Interviewer: A tyrosine near the tail of our target, 5-hydroxyisourate hydrolase from Gammaproteobacteria, meets two different helices of a 66-residue minibinder.

The target is: MKIKQALFISLLACSASVFAADTPAKNPLSVHVLNQQTGTPSEGIKVTLDKQEGAKWVKLGEGLTNVDGRISALYPAGKDIEPGNYKVTFETGEYYKAHNQETFFVDVPVVIHVSKSGEHYHVPLLLSPYGYSTYRGS

The starting binder is: GSSEEHTEEMAERMKEELRRYLEDPTAEEEEYFAKNPESRAGMRRMLEMLENGEFSEEFLKDFFNG

Computed backbone of the complex, before any changes:
């Protein structure tokens, strides 16, 4: 009984964390990936977030694109985004490897400047094995 | 306004990139298409969908702006 209860509590805590990290609306940083080859959203791409602290990059979080090709909440939950430079790294090499496809890019790092807290930032990615584009949202 | 203009501009860039792949591929890209023929067909269909408005304005705005 105690082992089952402890495992249940751990699982619920992990589940709650995952749900909180994926809830929309108030998170200041989102991404969206469209697969240029198929015309569909790209599910299952791991994306990491780092913040520049002096000469170093400090990891803040990570996520996996969902069935719509999105991570709605890439920034740590319950925190407002701080001004600074952020690196959003799309782990596209592992994605293509898992789909038995070759690619030129090991991963796709996108460095953005956040000038103002209290706003929402979005990083769209149009992706193919030999090219990518990103765009500033309005 | 500016959100609609930005979305239209980015959709045009998207189409230009697809046209380049289809009309003027590099040697590496051509080798890739030879190994993955469905990829070229998919890119042609995606370009056609963009040209014909098969991606709704709402979908494109959401993709570019979140």
């Amino acid at each position: 009984m105690k082992i089952k209860q402890a495992l249940f509590i751990s699982l619920l805590a992990c589940s709650a964390s995952v749900f909180a990290a994926d809830t929309p609306a108030k998170n200041p940083l989102s991404v969206h990936v469209l697969n240029q080859q198929t015309g569909t959203p790209s599910e299952g791409i791991k994306v990491t977030l780092d913040k520049q602290e002096g000469a170093k990059w400090v990891k803040l979080g990570e996520g996996l694109t969902n069935v719509d090709g999105r991570i709605s909440a890439l920034y740590p939950a319950g925190k407002d985004i701080e001004p600074g430079n952020y690196k959003v790294t799309f782990e596209t090499g592992e994605y293509y490897k898992a789909h038995n496809q070759e690619t030129f890019f090991v991963d796709v790092p996108v460095v953005i400047h956040v000038s103002k807290s209290g706003e929402h930032y979005h990083v769209p990615l149009l992706l193919s094995p030999y090219g990518y584009s990103t765009y500033r949202g309005s | 306004g500016s959100s609609e203009e930005h979305t239209e501009e980015m959709a045009e860039r998207m189409k230009e990139e697809l046209r380049r792949y289809l009309e003027d591929p590099t040697a590496e890209e051509e080798e890739y298409f030879a190994k993955n023929p469905e990829s070229r067909a998919g890119m042609r269909r995606m370009l056609e969908m963009l040209e014909n408005g098969e991606f709704s304005e709402e979908f494109l705005k959401d993709f570019f702006n979140g």

How are changes to the binder judged?

Designer: Each is compared with the running best. All structures and binding outcomes here come from computation, not experiment.

Interviewer: Binder M14 touches target L126, F59 touches target L34, and F63 touches both, plus target H32, H122, P124 and L125. Do M14Y, F59P and F63Y compromise recognition?

Designer: Yes, predicted recognition is compromised, and no reliable pose emerges. Proline may disrupt helix 4, though either tyrosine could contribute.

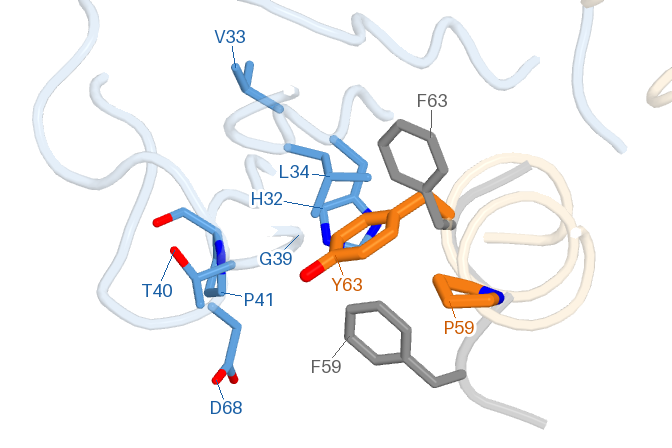
F63Y and F59P near target H32 and L34, with old side chains gray, new ones orange and target residues blue. Each close-up shows one of several predicted models, with close polar atoms joined by dashes; the text counts only contacts that most of the models share.

Interviewer: Binder L18 and M46 rest against target Q36, with M46 also on G39. Does the L18Y, M46H variant show enhanced affinity?

Designer: No, predicted affinity is diminished, and the binder's placement is uncertain. Tyrosine's bulk or histidine's polarity may spoil the packing.

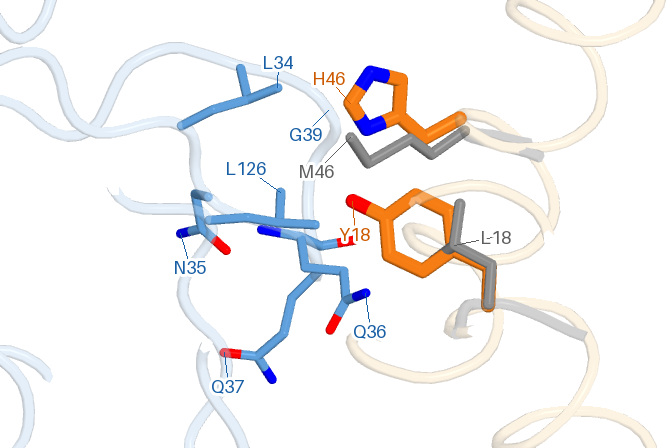
M46H and L18Y, overlaid on the earlier pose, near target Q36 and G39.

Interviewer: Binder Y21, in helix 1, touches target Q36 and hydrogen-bonds to S128. Does Y21Q improve binding, or is it a liability?

Designer: Neither; it's predicted to be neutral, so the starting design stays. Glutamine hydrogen-bonds to target Q36 and Y130 instead, while binder E17 loses its bond to target S133. Gains and losses probably cancel.

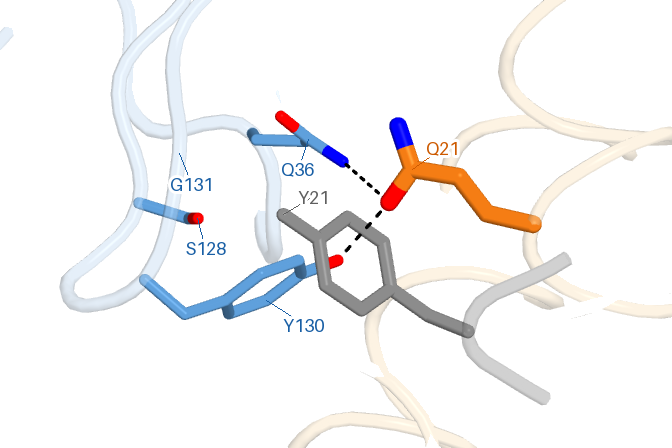
Y21Q beside target Q36, S128 and Y130.

Interviewer: Binder G42 grazes target Q37, and binder N65 hydrogen-bonds to target S138. Do G42D and N65G compromise recognition?

Designer: Yes, modelled recognition suffers, with no dependable complex. Glycine gives up the bonding amide, and aspartate may crowd the target loop; either could be responsible.

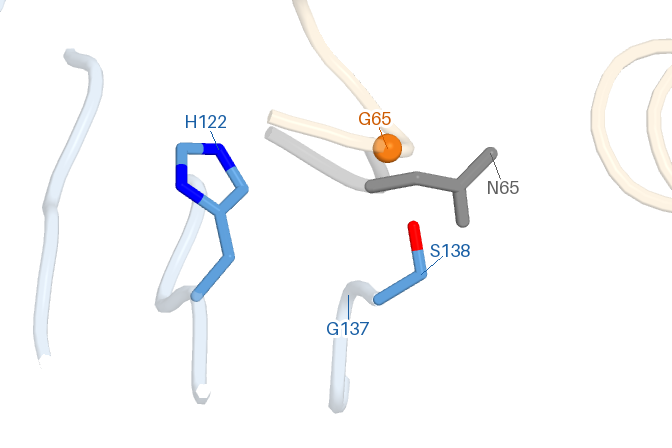
N65G near target G137 and S138.

Interviewer: Binder M46, in helix 3, lies against target Q36 and G39. Does M46F enhance affinity over the running best?

Designer: Yes, predicted affinity is greatly enhanced, and the change is kept. Phenylalanine retains those contacts and adds target T38 and L126. Its broad, rigid ring probably suits the backbone left exposed around the target's glycine.

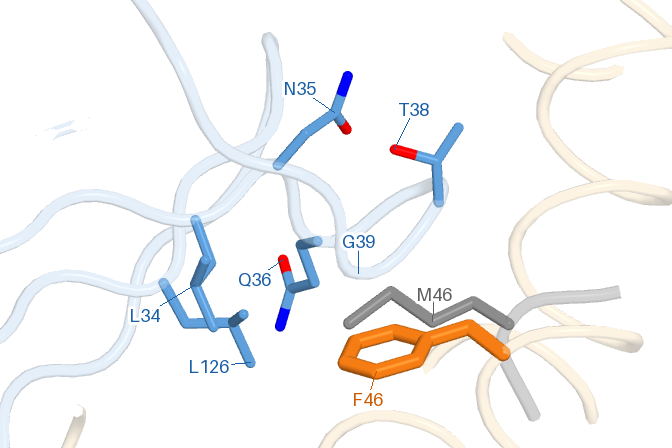
M46F among target Q36, T38, G39 and L126.

Interviewer: With F46 present, binder Y21 touches just target Q36. Is Y21Q an improvement here, or a liability?

Designer: It improves predicted binding and carries forward. Glutamine hydrogen-bonds to target Q36 and Y130 and leans on the latter's ring, although binder F46 leaves target L126 and binder Y32 loses its bond to target Q37. Perhaps the swap pays now because Y21 has no bond to target S128 to surrender.

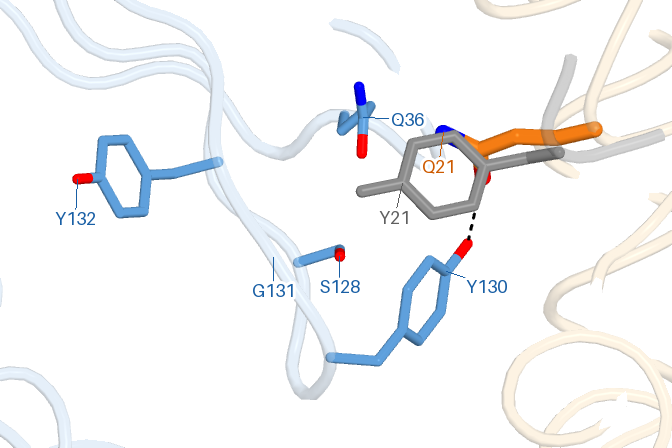
Y21Q near target Q36, S128, Y130 and Y132.

Interviewer: Binder M14 contacts target L126, N65 bonds to target S138, and G66 brushes target H120 and H122. Do M14G, N65F and G66S compromise recognition?

Designer: Yes, severely in the prediction, which finds no settled pose. Glycine may loosen helix 1, and phenylalanine cannot replace asparagine's side-chain hydrogen bonding, but the effects can't be separated.

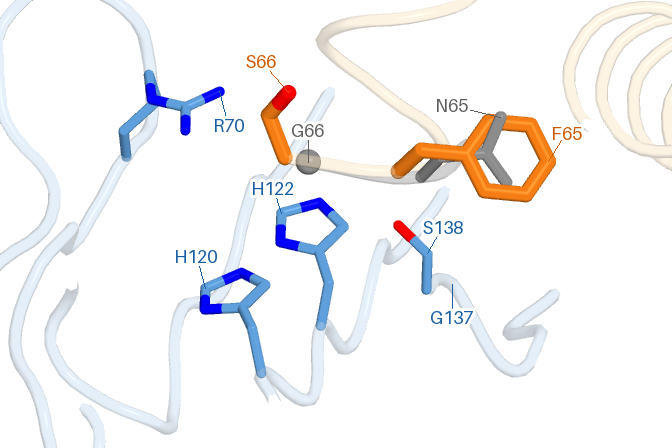
N65F and G66S near target H120, H122 and S138.

Interviewer: Binder H6 bonds to the backbone of target R136 and touches S138, while binder F46 covers target Q36, T38 and G39. Does H6I with F46K enhance affinity?

Designer: No, expected affinity is sharply diminished, and the docking is uncertain. Isoleucine's side chain cannot hydrogen-bond, and lysine brings charge where a ring lay. Both may hurt.

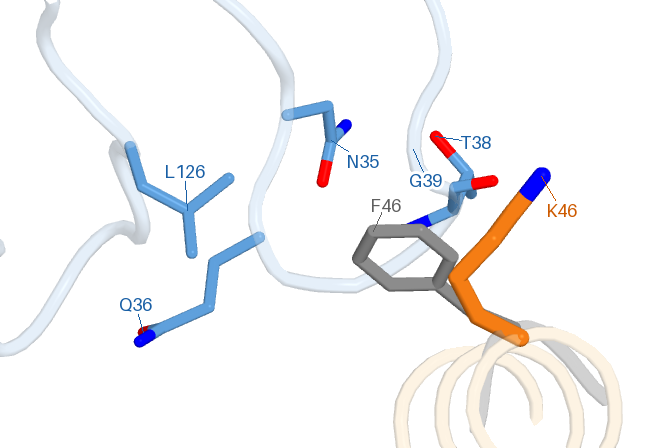
F46K, overlaid on the earlier pose, near target Q36, T38 and G39.

Interviewer: Binder L50, in helix 3, has no lasting target contact. Does L50F improve binding, or is it a liability?

Designer: It's a large predicted liability. Phenylalanine also stays off the target, yet binder Q21 loses its bond to target Y130, and binder S39 its bond to target Q37. The extra bulk may shift the helices.

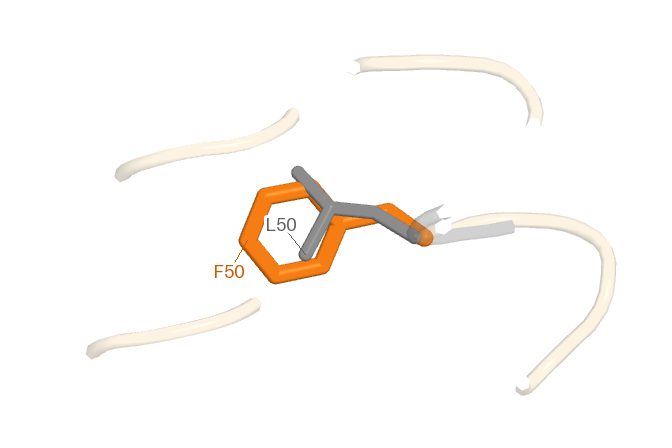
L50F, with the old binder overlaid on the new pose.

Interviewer: Binder F46 sits over target Q36, T38 and G39. Does F46Q compromise recognition?

Designer: Yes, predicted recognition is badly compromised, leaving no trustworthy pose. A flexible polar amide probably cannot reproduce the ring's packing.

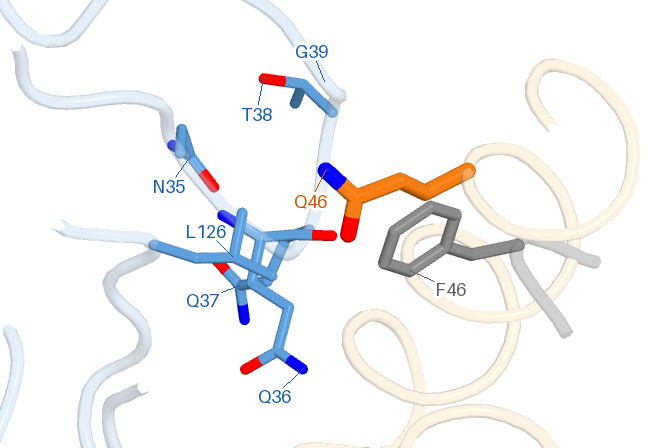
F46Q beside target Q36, T38 and G39.

Interviewer: Against that same target loop, does F46N enhance affinity?

Designer: No, computed affinity falls steeply, and the binder cannot be reliably placed. Asparagine is polar and shorter still, which again suggests a need for broad nonpolar surface.

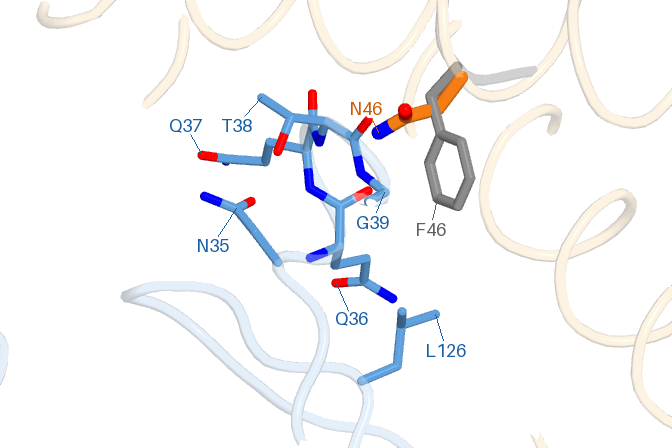
F46N, overlaid on the earlier pose, near target Q36, T38 and G39.

Interviewer: Binder M10 touches target Y135, the tyrosine near the tail, and binder Y32, in helix 2, meets target P129 and Y130. Do M10L and Y32F help or hinder binding?

Designer: They improve predicted binding, and both are kept. Those contacts persist, binder S3 gains a hydrogen bond to target S138, and binder S39 loses its bond to target Q37. Leucine's lower flexibility or shedding a polar hydroxyl might help; neither is isolated.

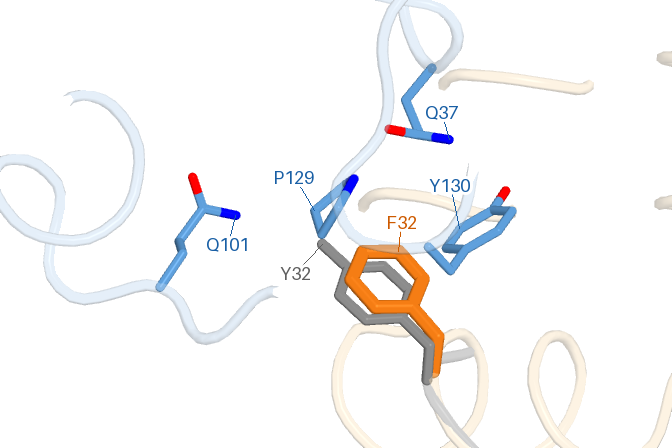
Y32F beside target Q37, P129 and Y130.

Interviewer: Binder G1, E4 and E57 make no consistent contact with the target. Do G1S, E4K and E57F compromise recognition?

Designer: No, modelled recognition improves, and all three carry forward. The replacements also stay clear of the target, so contacts don't explain the gain.

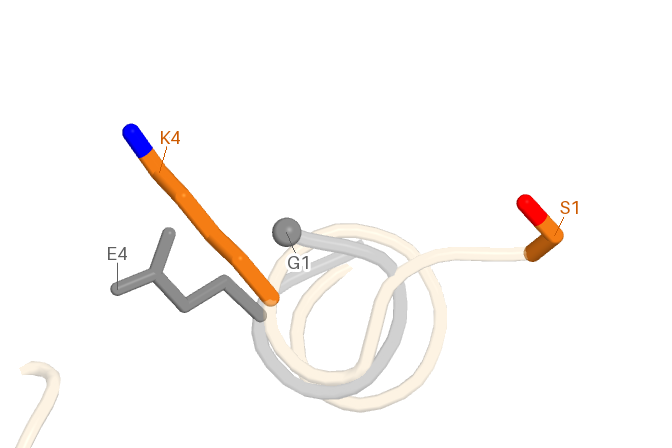
G1S and E4K, with the old binder overlaid on the new pose.

Interviewer: Binder S39 touches target Q37, F64 rests on target Y135, and G66 skims target K26, S30, H120 and H122. Do S39T, F64N and G66T enhance affinity?

Designer: No, predicted affinity is much diminished, with no convincing arrangement. Losing aromatic packing against target Y135 is a plausible cause, though the threonines may share the blame.

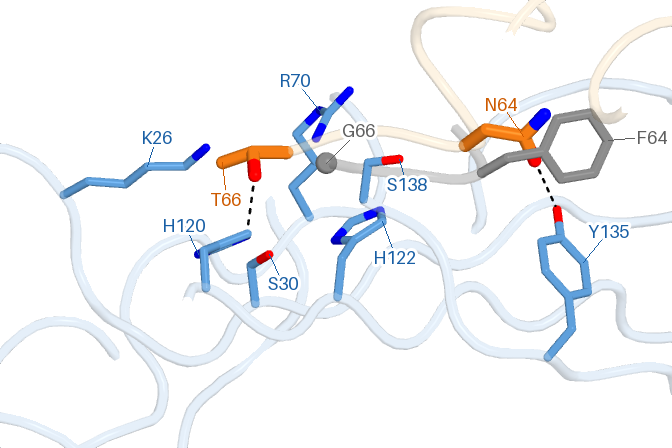
G66T and F64N near target H120, H122 and Y135.

Interviewer: Binder F63, in helix 4, nestles among target H32, L34, P124, L125, L126 and Y135, its backbone bonding to H122. Does F63I improve binding, or is it a liability?

Designer: It's a major predicted liability, and the pose is unresolved. Isoleucine is hydrophobic too, but its smaller, branched shape probably cannot fill this pocket on the target's strands.

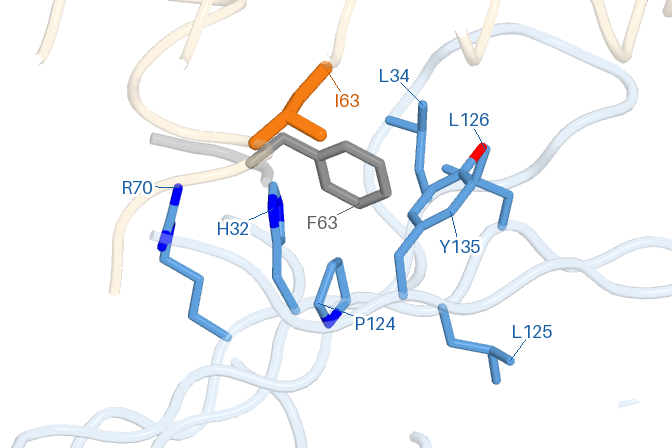
F63I among target H32, L34, P124 and L126.

Interviewer: Binder L10, in helix 1, leans on target Y135. Does L10Y compromise recognition?

Designer: Yes, predicted recognition is heavily compromised. Tyrosine keeps that contact and bonds to the backbone of target R136, but binder H6 loses its own bond there, and binder S3 lets go of target S138. The ring may displace the target's tail in a way methionine and leucine don't.

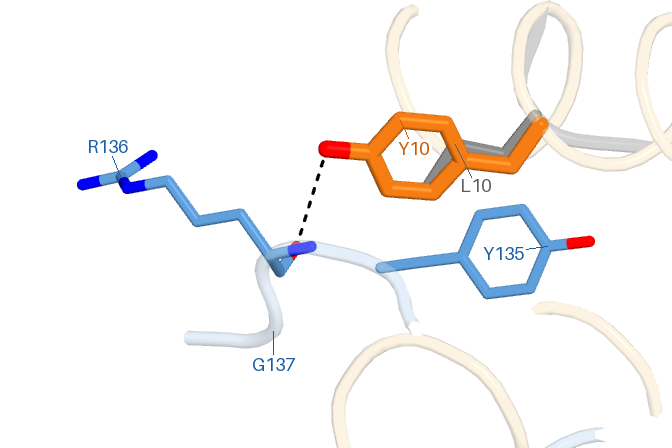
L10Y beside target Y135, R136 and G137.

Interviewer: Binder E17 lightly brushes target Q36, and binder D62 forms a salt bridge with target R70. Does the E17Q, D62A variant show enhanced affinity?

Designer: No, modelled affinity is greatly diminished. Glutamine gains hydrogen bonds to target S133 and Y135, but the salt bridge disappears and binder E28 leaves target Y130. The lost charge pair is the likelier cause, though it isn't isolated.

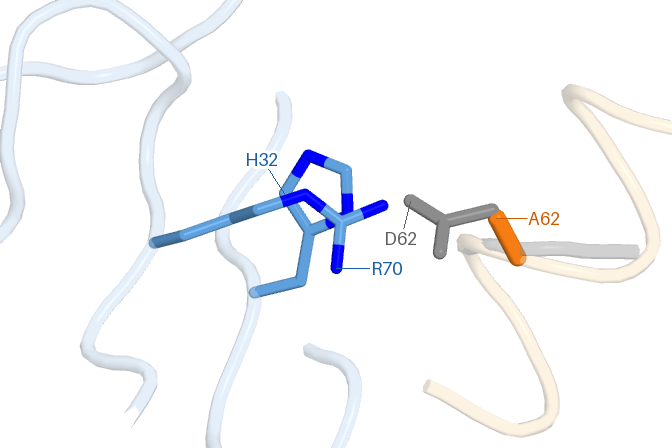
D62A near target H32 and R70.

Interviewer: Which design is best overall?

Designer: The one carrying G1S, E4K, M10L, Y21Q, Y32F, M46F and E57F. It is predicted to bind far better than the start, with a confidently modelled interface.

Its sequence is: SSSKEHTEELAERMKEELRRQLEDPTAEEEEFFAKNPESRAGMRRFLEMLENGEFSFEFLKDFFNG

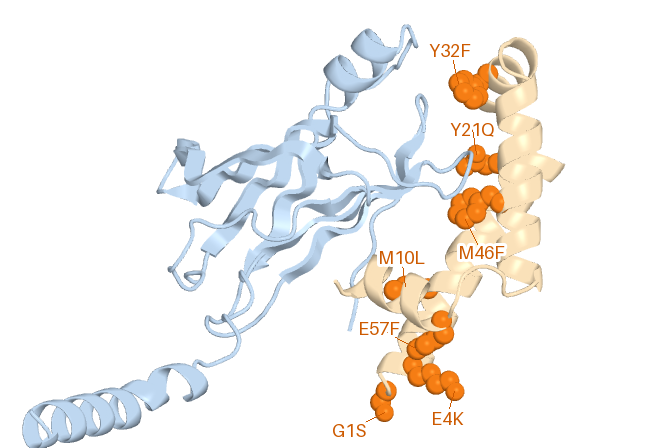
The final complex, with the target pale blue, the binder pale orange and side chains that differ from the start as orange spheres.

Interviewer: What does this target want from a binder?

Designer: The predictions most clearly favor phenylalanine at binder position 46, over the target loop from Q36 to G39, and at 63, between target L34, P124 and L126. Glutamine at 21 helps once F46 is present, although its contacts don't persist in the final model.

Less directly, they favor leucine at 10 and phenylalanine at 64 against target Y135, phenylalanine at 32 against target P129 and Y130, aspartate at 62 opposite target R70, and binder H6 and N65 hydrogen-bonding to the target's tail.

They argue against polar side chains at 46, isoleucine at 63, and bulky rings at 10 or 50, where extra size appears to cost hydrogen bonds elsewhere in the interface.